Interviewer: What is the target, and where does the binder sit on it?

Designer: It is a bacterial colicin, or possibly one domain of it. The binder, an antibody Fv, covers an acidic helix and the strands and loops beside it.

Interviewer: Here is the target sequence: MIENKKKLPDWLRLCASLALLGEIYPNIRMVALKLVNKTLILRYYLDREPTEYDFDSIEVVEMEISSLTTRDEILHSNVECLYSNLPIGKLDYLDGAIYARREYNN

And here is the starting design: VH: DVQLVESGGGLVQPGGSRKLSCSASGFTLSKYSMHWVRQAPEKGLEWVAYISKVRDPTYYADTVKGRFTISRDDPKNTLFLQMTSLRSEDTAMYYCVREIRISNDKVMDFWGQGTTLTVSS VL: DIVMTQATSSVPVTPGESVSISCRSSKSVDPEYARRNFYWFLQRPGQSPQLLIYRGSTRFSGVPDRFSGSGSGTAFTLTISRLEAEDVGVYYCMQSQFNPYTFGAGTKLELK

Folding the sequences together gives this model.
């Protein structure tokens, strides 16, 4: 039996997309989200090991999402910055990706 | 050295108000998310309130929502918990707690000594 | 709210022995997220709580290696090997995967 995968709510896709305006930088490979029981997980996949800059940057996006949502929608959030060198199609996009960097195989 | 010193507790009548203070030293309070956690006598720990370092969004336990307000004065390096409509079940030791980030994890790494609030007639 | 259950409220102990403390949560997002957001604290007599374990099994800075955490999903264990007299106090588990953060009721270790 194949279980249906959860989908990101449209309101969250919109809020997160607005929050990312002006916040994407070259090292971000993918931004993925998960929402369970009003708990948001915001994940960056990076092309290098995370630094304090990356954590500071993702926390700005977390704050922007919080400012665009209500407590009935999101009560708690967490951020994650992960390095990965896997092909972008093999990254776990959680409940959905809202940004994916264009990548070329050379 | 990191220090968190709570004050402002003591005896209060039911229905009364009290403002707890937490003075931080050895670090810049505004760069950290902060919590209030309480511990009633002979009971476990209960999370009460949280203020985020990122533009100061606030969150509250349902048991105190609408009655308690967490805030901070960054120039004074001080965290506050304003409490109103106090009830006997609010009687507890109140701890000011710092949150730090270790890689992708957030932890409550430092707890103050606490200040005791007693709500009794 | 997520209920964190520490079934044992008190354990008499002798220095040098090994002891395990259990904690169960009423639900989880998934096994890894639950473990990542799981903590152990120790409150020694007359003191404030102090962090021992985060991420389910990672010792916080300065915590002796006789403390170890394990588990995932809804079941977690703290093990203290070669227990010392200073290890007495109340041990609390906590979860941060769901609001509000919730603690177990505590497991007290006391000398026999």
């Amino acid at each position: 039996m194949i279980e249906n995968k959860k989908k990101l709510p449209d309101w969250l896709r919109l809020c997160a997309s607005l929050a990312l305006l002006g916040e994407i930088y070259p090292n971000i490979r993918m931004v993925a989200l998960k929402l369970v029981n009003k708990t948001l997980i915001l994940r960056y996949y990076l092309d290098r090991e995370p630094t304090e800059y990356d954590f500071d940057s993702i926390e700005v996006v977390e704050m922007e999402i919080s400012s665009l949502t209500t407590r009935d929608e999101i009560l708690h959030s967490n951020v994650e910055c992960l390095y990965s060198n896997l092909p972008i199609g093999k990254l776990d996009y959680l409940d959905g990706a809202i940004y994916a960097r264009r990548e070329y195989n050379n | 050295d990191v220090q968190l010193v709570e004050s402002g507790g003591g005896l209060v009548q039911p229905g009364g108000s009290r403002k707890l203070s937490c003075s931080a030293s050895g670090f810049t309070l505004s760069k950290y998310s902060m919590h209030w956690v309480r511990q009633a006598p002979e009971k476990g720990l209960e999370w009460v309130a949280y203020i985020s370092k990122v533009r100061d969004p606030t969150y509250y336990a349902d048991t105190v929502k609408g009655r308690f307000t967490i805030s901070r004065d960054d120039p004074k390096n001080t965290l506050f918990l304003q409490m109103t409509s106090l009830r006997s079940e609010d009687t507890a030791m109140y701890y000011c707690v710092r949150e730090i980030r270790i890689s992708n994890d957030k932890v409550m790494d430092f707890w103050g000594q606490g200040t005791t609030l007693t709500v009794s007639s | 709210d997520i209920v964190m259950t520490q079934a044992t409220s008190s354990v008499p102990v002798t220095p040098g022995e090994s002891v395990s403390i259990s904690c169960r949560s009423s639900k989880s997002v998934d096994p890894e997220y639950a473990r990542r957001n799981f903590y152990w604290f120790l409150q020694r007599p007359g003191q404030s709580p102090q962090l021992l374990i985060y991420r389910g099994s990672t010792r916080f800075s300065g915590v002796p290696d006789r403390f170890s955490g394990s588990g995932s999903g809804t079941a977690f264990t703290l093990t203290i090997s070669r227990l010392e007299a200073e290890d007495v106090g109340v041990y609390y588990c906590m979860q941060s995967q769901f609001n509000p953060y919730t603690f177990g009721a505590g497991t007290k270790l006391e000398l026999k």

How should we read the interface?

Designer: H: and L: mark the binder's heavy and light chains, and target residues have no prefix. Numbering is sequential along each chain, with no antibody scheme. All structures and binding effects are computed predictions, not measurements.

The heavy chain faces the helix, where H:K53 and H:R101 form salt bridges with E59, and H:R55 with E64. The light chain mostly covers the strands, around V36, I41, H76 and E80. Each trial modifies the best design so far and is compared with it.

Interviewer: What does H:R101W/H:N104I/L:F98M do?

Designer: It is predicted to be very harmful. Originally, H:R101 pairs with E59 and lies against F55, H:N104 hydrogen-bonds to the C81 backbone, and L:F98 touches N37. The variant has no reliable pose, but tryptophan and isoleucine cannot reproduce that charge pair and side-chain hydrogen bond.

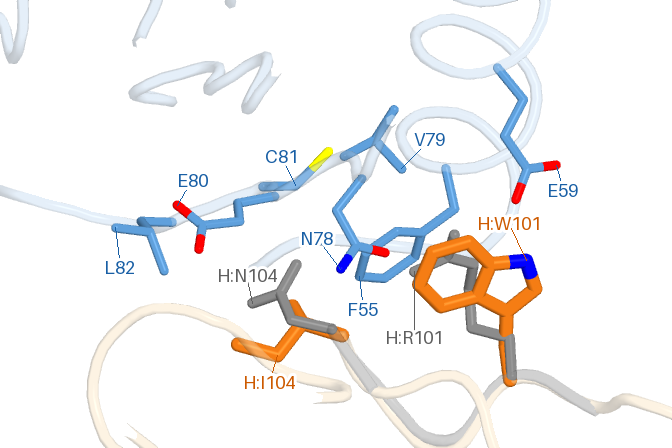
H:N104I/H:R101W is overlaid on the earlier pose near F55, E59 and C81, with old side chains gray, new ones orange and target residues blue. Throughout, dashed lines are the polar contacts of just the one model drawn; a bond that most other predictions lack is treated as absent in the text.

Interviewer: And H:Y59H/H:N104W?

Designer: That pair is expected to reduce affinity sharply. H:Y59 only grazes S66, whereas H:N104 fits against F55 and E80 while bonding to C81. Tryptophan may be too bulky there, though the new contacts are uncertain and neither mutation is isolated.

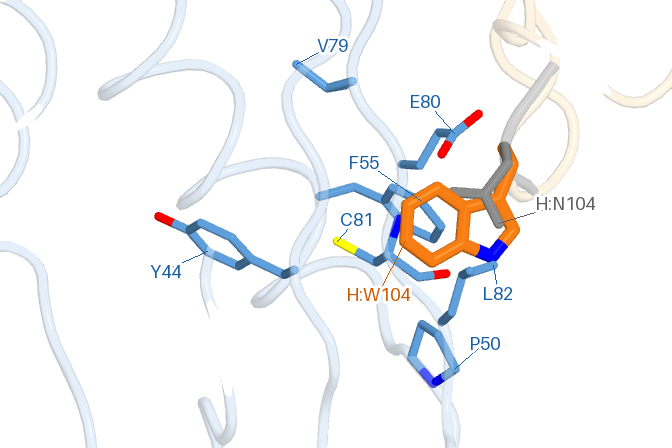
H:N104W is overlaid on the earlier pose beside F55, E80 and C81.

Interviewer: What about L:V29L/L:R36Y/L:Q97L?

Designer: It is predicted to diminish binding. Beforehand, L:V29 rests on V36, L:R36 pairs with E80, and L:Q97 brushes T39. No dependable pose emerges, but losing the positive charge beside E80 is a plausible cost.

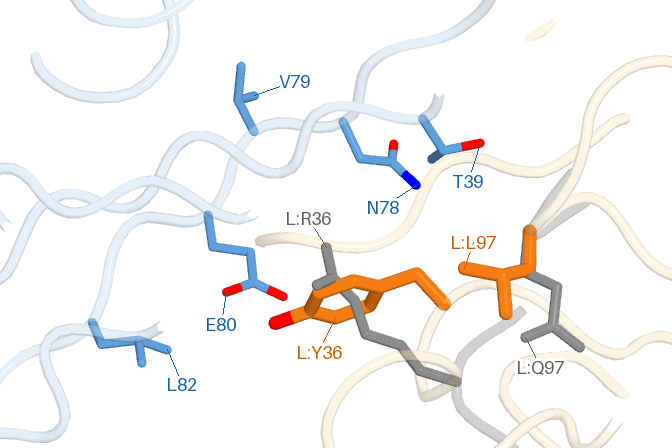
L:R36Y/L:Q97L is overlaid on the earlier pose near T39, N78 and E80.

Interviewer: How does L:R35N/L:Q97L fare?

Designer: It is predicted to be harmless, with no real gain, so it is not kept. Neither residue at L:35 holds a steady target contact. L:L97 settles against T39 and makes a backbone hydrogen bond to it, while L:Y33 shifts from T39 to K34, perhaps an even exchange.

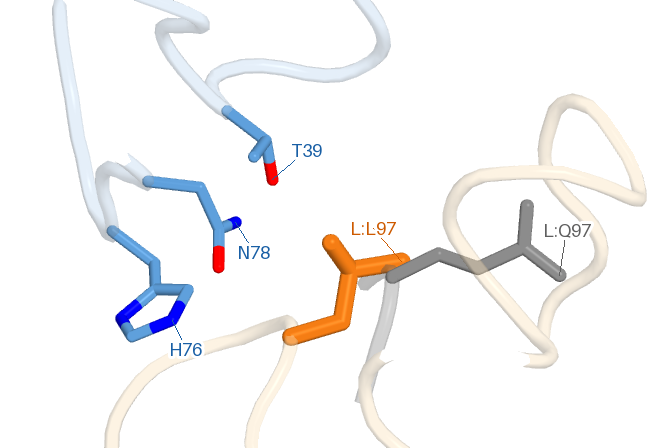
L:Q97L is shown with T39, H76 and N78.

Interviewer: What happens with H:R101K alone?

Designer: It is predicted to diminish binding greatly. Arginine contacts both F55 and E59, and the lysine variant cannot be placed with confidence. Since the charge is preserved, the site probably needs more: arginine's reach, or its flat guanidinium group, which can lie on a ring while bonding to a carboxylate.

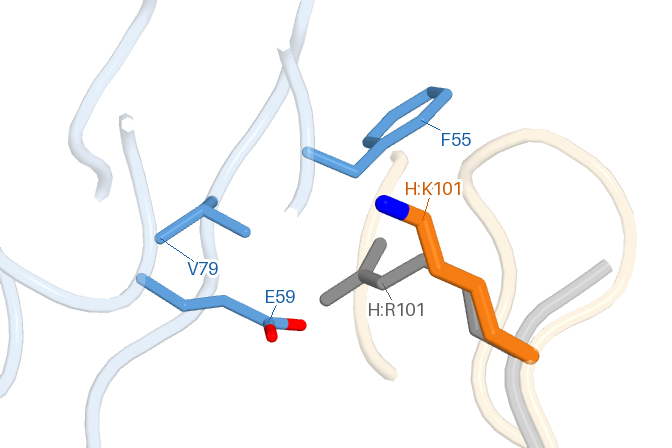
H:R101K is overlaid on the earlier pose beside F55, E59 and V79.

Interviewer: And H:K53F/H:R55M, in CDR-H2?

Designer: This trial is predicted to be very harmful. The original residues pair with E59 and E64, and H:R55 also leans on M63. The new pose is unresolved, but neutral, hydrophobic side chains cannot form salt bridges and likely suit this acidic helix poorly.

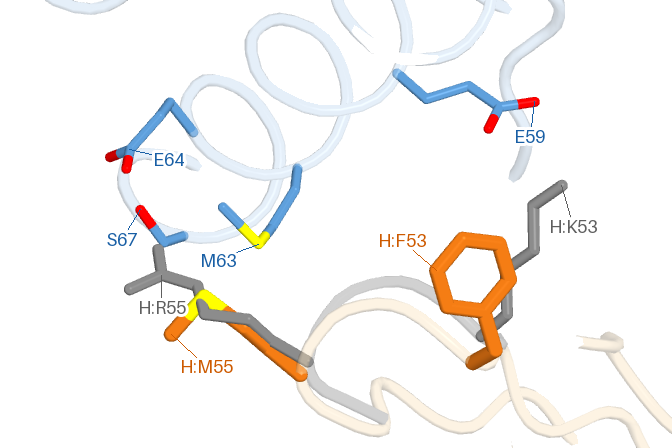
H:K53F/H:R55M is overlaid on the earlier pose near E59, M63 and E64.

Interviewer: What comes of H:P57I/H:K106Y/L:V29L?

Designer: It is expected to reduce affinity substantially. H:P57 has no lasting contact, H:K106 skims E62 and N78, and L:V29 touches V36. With no trustworthy new pose, these modest contacts do not explain the loss. Proline's rigidity or lysine's charge might matter.

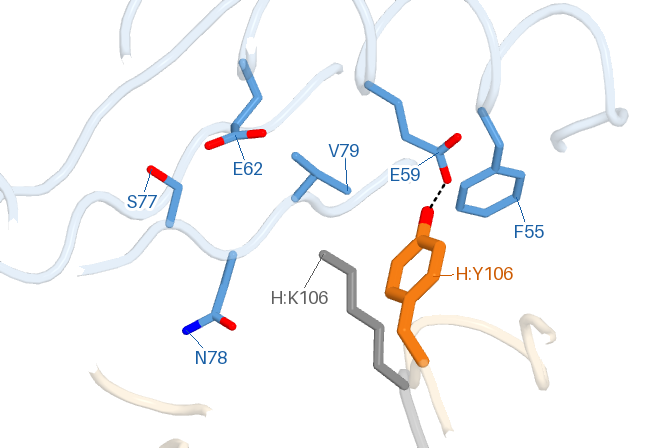
H:K106Y is shown with F55, E59, E62 and N78.

Interviewer: How about H:N104I/L:S96D?

Designer: It is predicted to diminish binding severely. H:N104 bonds to C81, and L:S96 makes a backbone hydrogen bond to H76. The variant's placement is uncertain. Isoleucine lacks the bonding amide and aspartate brings negative charge toward an acidic target, so either could be responsible.

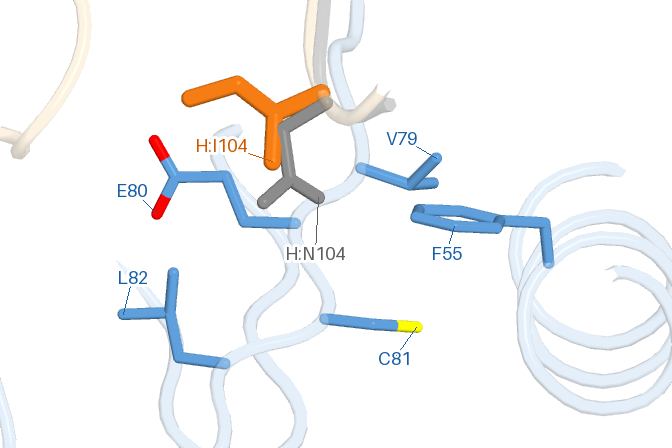
H:N104I is overlaid on the earlier pose beside F55, E80 and C81.

Interviewer: What does H:Y59F/L:Q97F do?

Designer: It is predicted to boost binding and becomes the best design so far. Where glutamine hardly reaches T39, L:F97 lies against T39 and I41 and makes a backbone hydrogen bond to T39. L:Y33 leaves T39, rests on E80 and hydrogen-bonds to R43 and E80. H:F59 only brushes S66, R71 and L75, so better coverage of the strands is the likelier cause, though neither mutation is isolated.

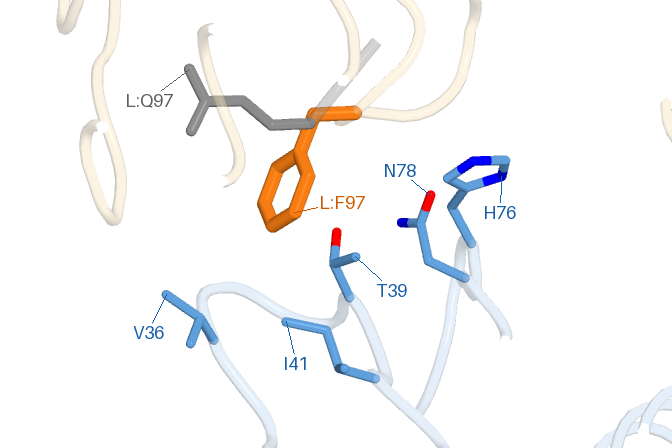
L:Q97F is shown with V36, T39 and I41.

Interviewer: And H:R101I/L:S28L/L:V29H?

Designer: That set is predicted to be very harmful. L:S28 has no stable contact and L:V29 now just grazes N37, whereas H:R101 holds F55 and E59. No reliable pose results. Losing arginine is the main suspect, given the lysine trial.

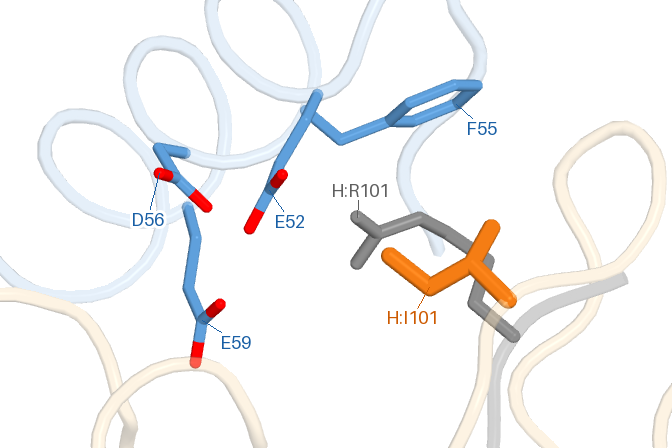
H:R101I is shown with E52, F55, D56 and E59.

Interviewer: What about L:F97L by itself?

Designer: It is expected to enhance affinity and is carried forward. Leucine keeps the backbone bond to T39 but gives up the ring's packing with T39 and I41. Its neighbor L:F98 now meets V36 and T39, so the smaller residue may let the loop settle differently. That apparently outweighs a new proximity between the like charges of L:R36 and R43.

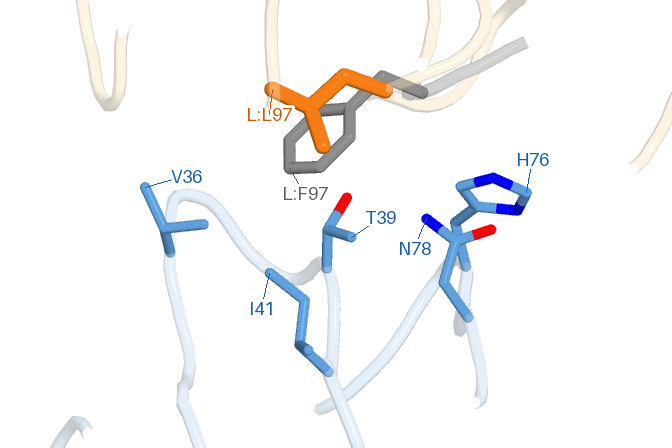
L:F97L is shown with V36, T39 and I41.

Interviewer: How does L:D30S/L:Y33F/L:L97N fare?

Designer: It is expected to reduce affinity sharply. Serine loses the salt bridge from L:D30 to K34. L:F33 lies against V36 and I41 but, lacking tyrosine's hydroxyl, drops the hydrogen bonds to R43 and E80. L:N97 keeps the backbone bond to T39, while L:F98 slips off V36 and H:R55 off M63. The lost polar contacts probably contribute, in unknown shares.

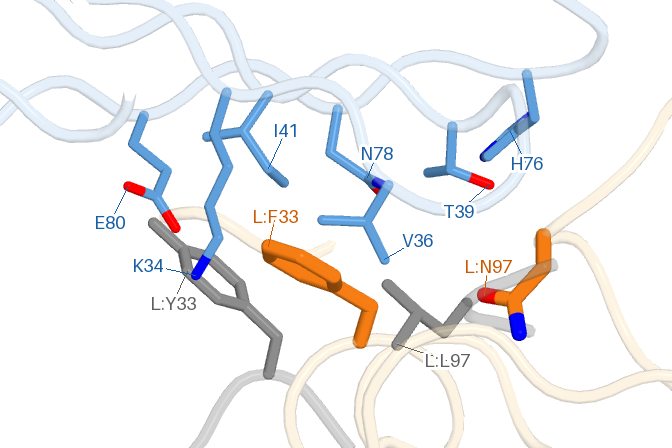
L:Y33F/L:L97N is shown with K34, V36, T39, I41 and E80.

Interviewer: What comes of H:F59W/L:N37F/L:L97F?

Designer: It is predicted to be harmless but no improvement, and is set aside. Glancing contacts become firmer as H:W59 meets L75 and L:F37 meets N78, and L:F97 covers V36 and T39. L:R36 is no longer close to R43, but L:F98 loses T39. The contacts do not show why the added packing yields nothing.

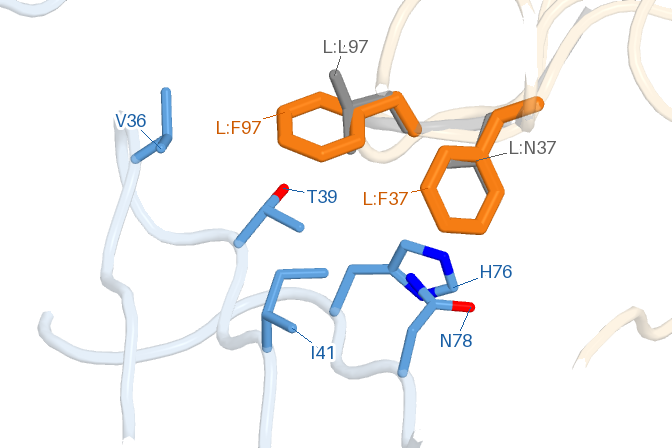
L:L97F/L:N37F is shown with V36, T39 and N78.

Interviewer: And H:K53R/H:R101Y/L:S96D?

Designer: It is predicted to diminish binding greatly. It alters both salt-bridge partners of E59 and the serine bonded to H76, leaving no dependable pose. Tyrosine might suit F55, but it cannot supply the charge of H:R101, a likely part of the cost.

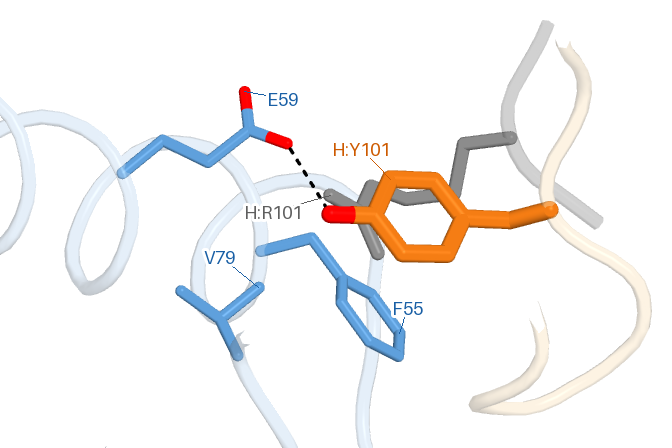
H:R101Y is shown with F55, E59 and V79.

Interviewer: What happens with H:R101F/H:N104L?

Designer: The pair is predicted to be very harmful. Both original residues touch F55, but they also bond to E59 and C81, respectively. Although the new contacts are unknown, hydrophobic packing seems a poor substitute for those bonds.

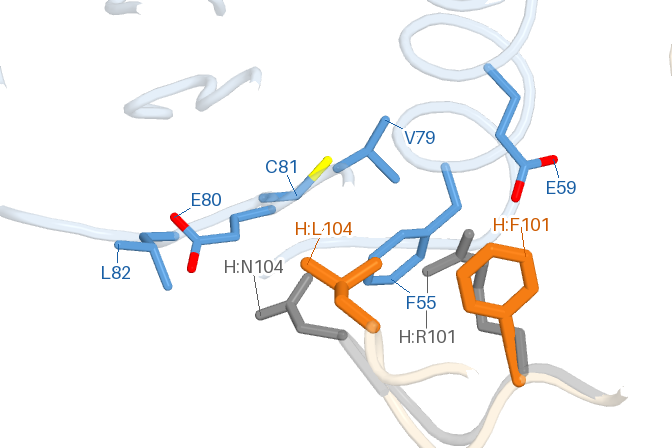
H:N104L/H:R101F is overlaid on the earlier pose near F55, E59 and C81.

Interviewer: How about H:F59W/L:L97F/L:N99L?

Designer: It is predicted to be helpful and becomes the best design so far. H:W59 rests on R71 and hydrogen-bonds to the L75 backbone, which a phenylalanine side chain cannot do. L:F97 spans V36, T39 and I41, keeping its backbone bond. L:L99 trades asparagine's bond to the L75 backbone for packing across both L75 and H76.

Elsewhere, H:T58 gains a backbone bond to R71, H:R101 reaches D56, and H:K65 no longer sits near the like-charged R71, though H:N104 loses F55 and L:D30 loses K34. The same aromatic pair brings no gain alongside L:N37F, which suggests that L:L99 matters without isolating it.

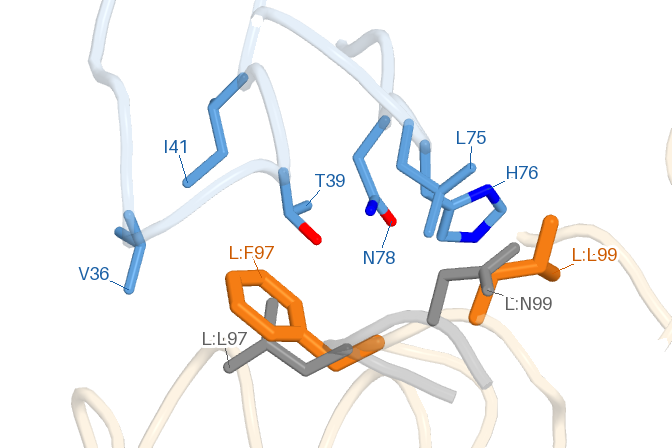
L:L97F/L:N99L is shown with V36, T39, I41, L75 and H76.

Interviewer: What does H:S103G/L:L99N do?

Designer: It is expected to reduce affinity substantially. Asparagine recovers the L75 backbone bond but loses the packing with H76, and L:F98 leaves T39. H:103 only skims F55 either way. New contacts of H:P57 with M63, H:W59 with L75 and H:N104 with F55 do not compensate. This fits a preference for leucine at L:99, though glycine may also loosen CDR-H3.

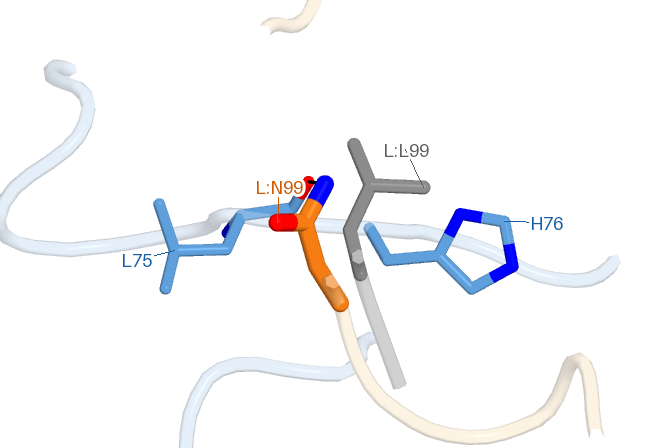
L:L99N is shown with L75 and H76.

Interviewer: Which design is best overall?

Designer: The one carrying H:Y59W/L:Q97F/L:N99L, which is predicted to bind far better than the start. Its sequence is: VH: DVQLVESGGGLVQPGGSRKLSCSASGFTLSKYSMHWVRQAPEKGLEWVAYISKVRDPTWYADTVKGRFTISRDDPKNTLFLQMTSLRSEDTAMYYCVREIRISNDKVMDFWGQGTTLTVSS VL: DIVMTQATSSVPVTPGESVSISCRSSKSVDPEYARRNFYWFLQRPGQSPQLLIYRGSTRFSGVPDRFSGSGSGTAFTLTISRLEAEDVGVYYCMQSFFLPYTFGAGTKLELK

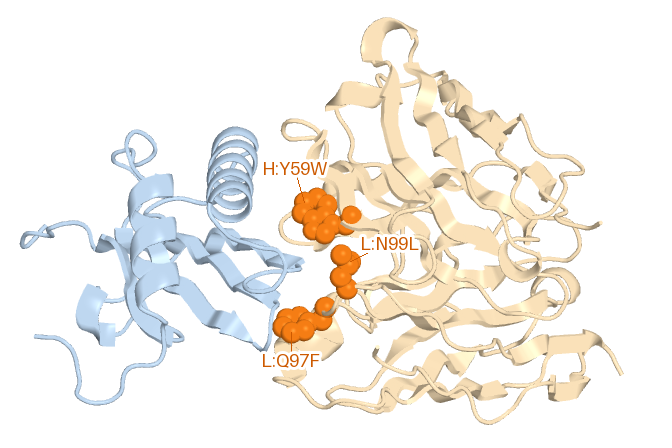
The whole final complex has the target in pale blue, the binder in pale orange and the H:Y59W/L:Q97F/L:N99L side chains as orange spheres.

Interviewer: So what does this target want from a binder?

Designer: Along the acidic helix, the predictions favor positive side chains: H:K53 at E59, H:R55 at E64, H:K106 at E62 and, most clearly, arginine at H:101, which lies on F55 and pairs with E52, D56 and E59. Around E80 they favor keeping polar partners, namely the amide of H:N104 for the C81 backbone, the hydroxyl of L:Y33 and the charge of L:R36, though that evidence comes from combined mutations.

The predicted gains lie over V36, T39 and I41, and around R71, L75 and H76. There the models favor a hydrophobic residue at L:97, leucine or phenylalanine depending on its neighbors, and tryptophan at H:59 together with leucine at L:99. They argue against replacing H:R101, even with lysine, against hydrophobic substitutes for the salt bridges or H:N104, and, more tentatively, against aspartate at L:96.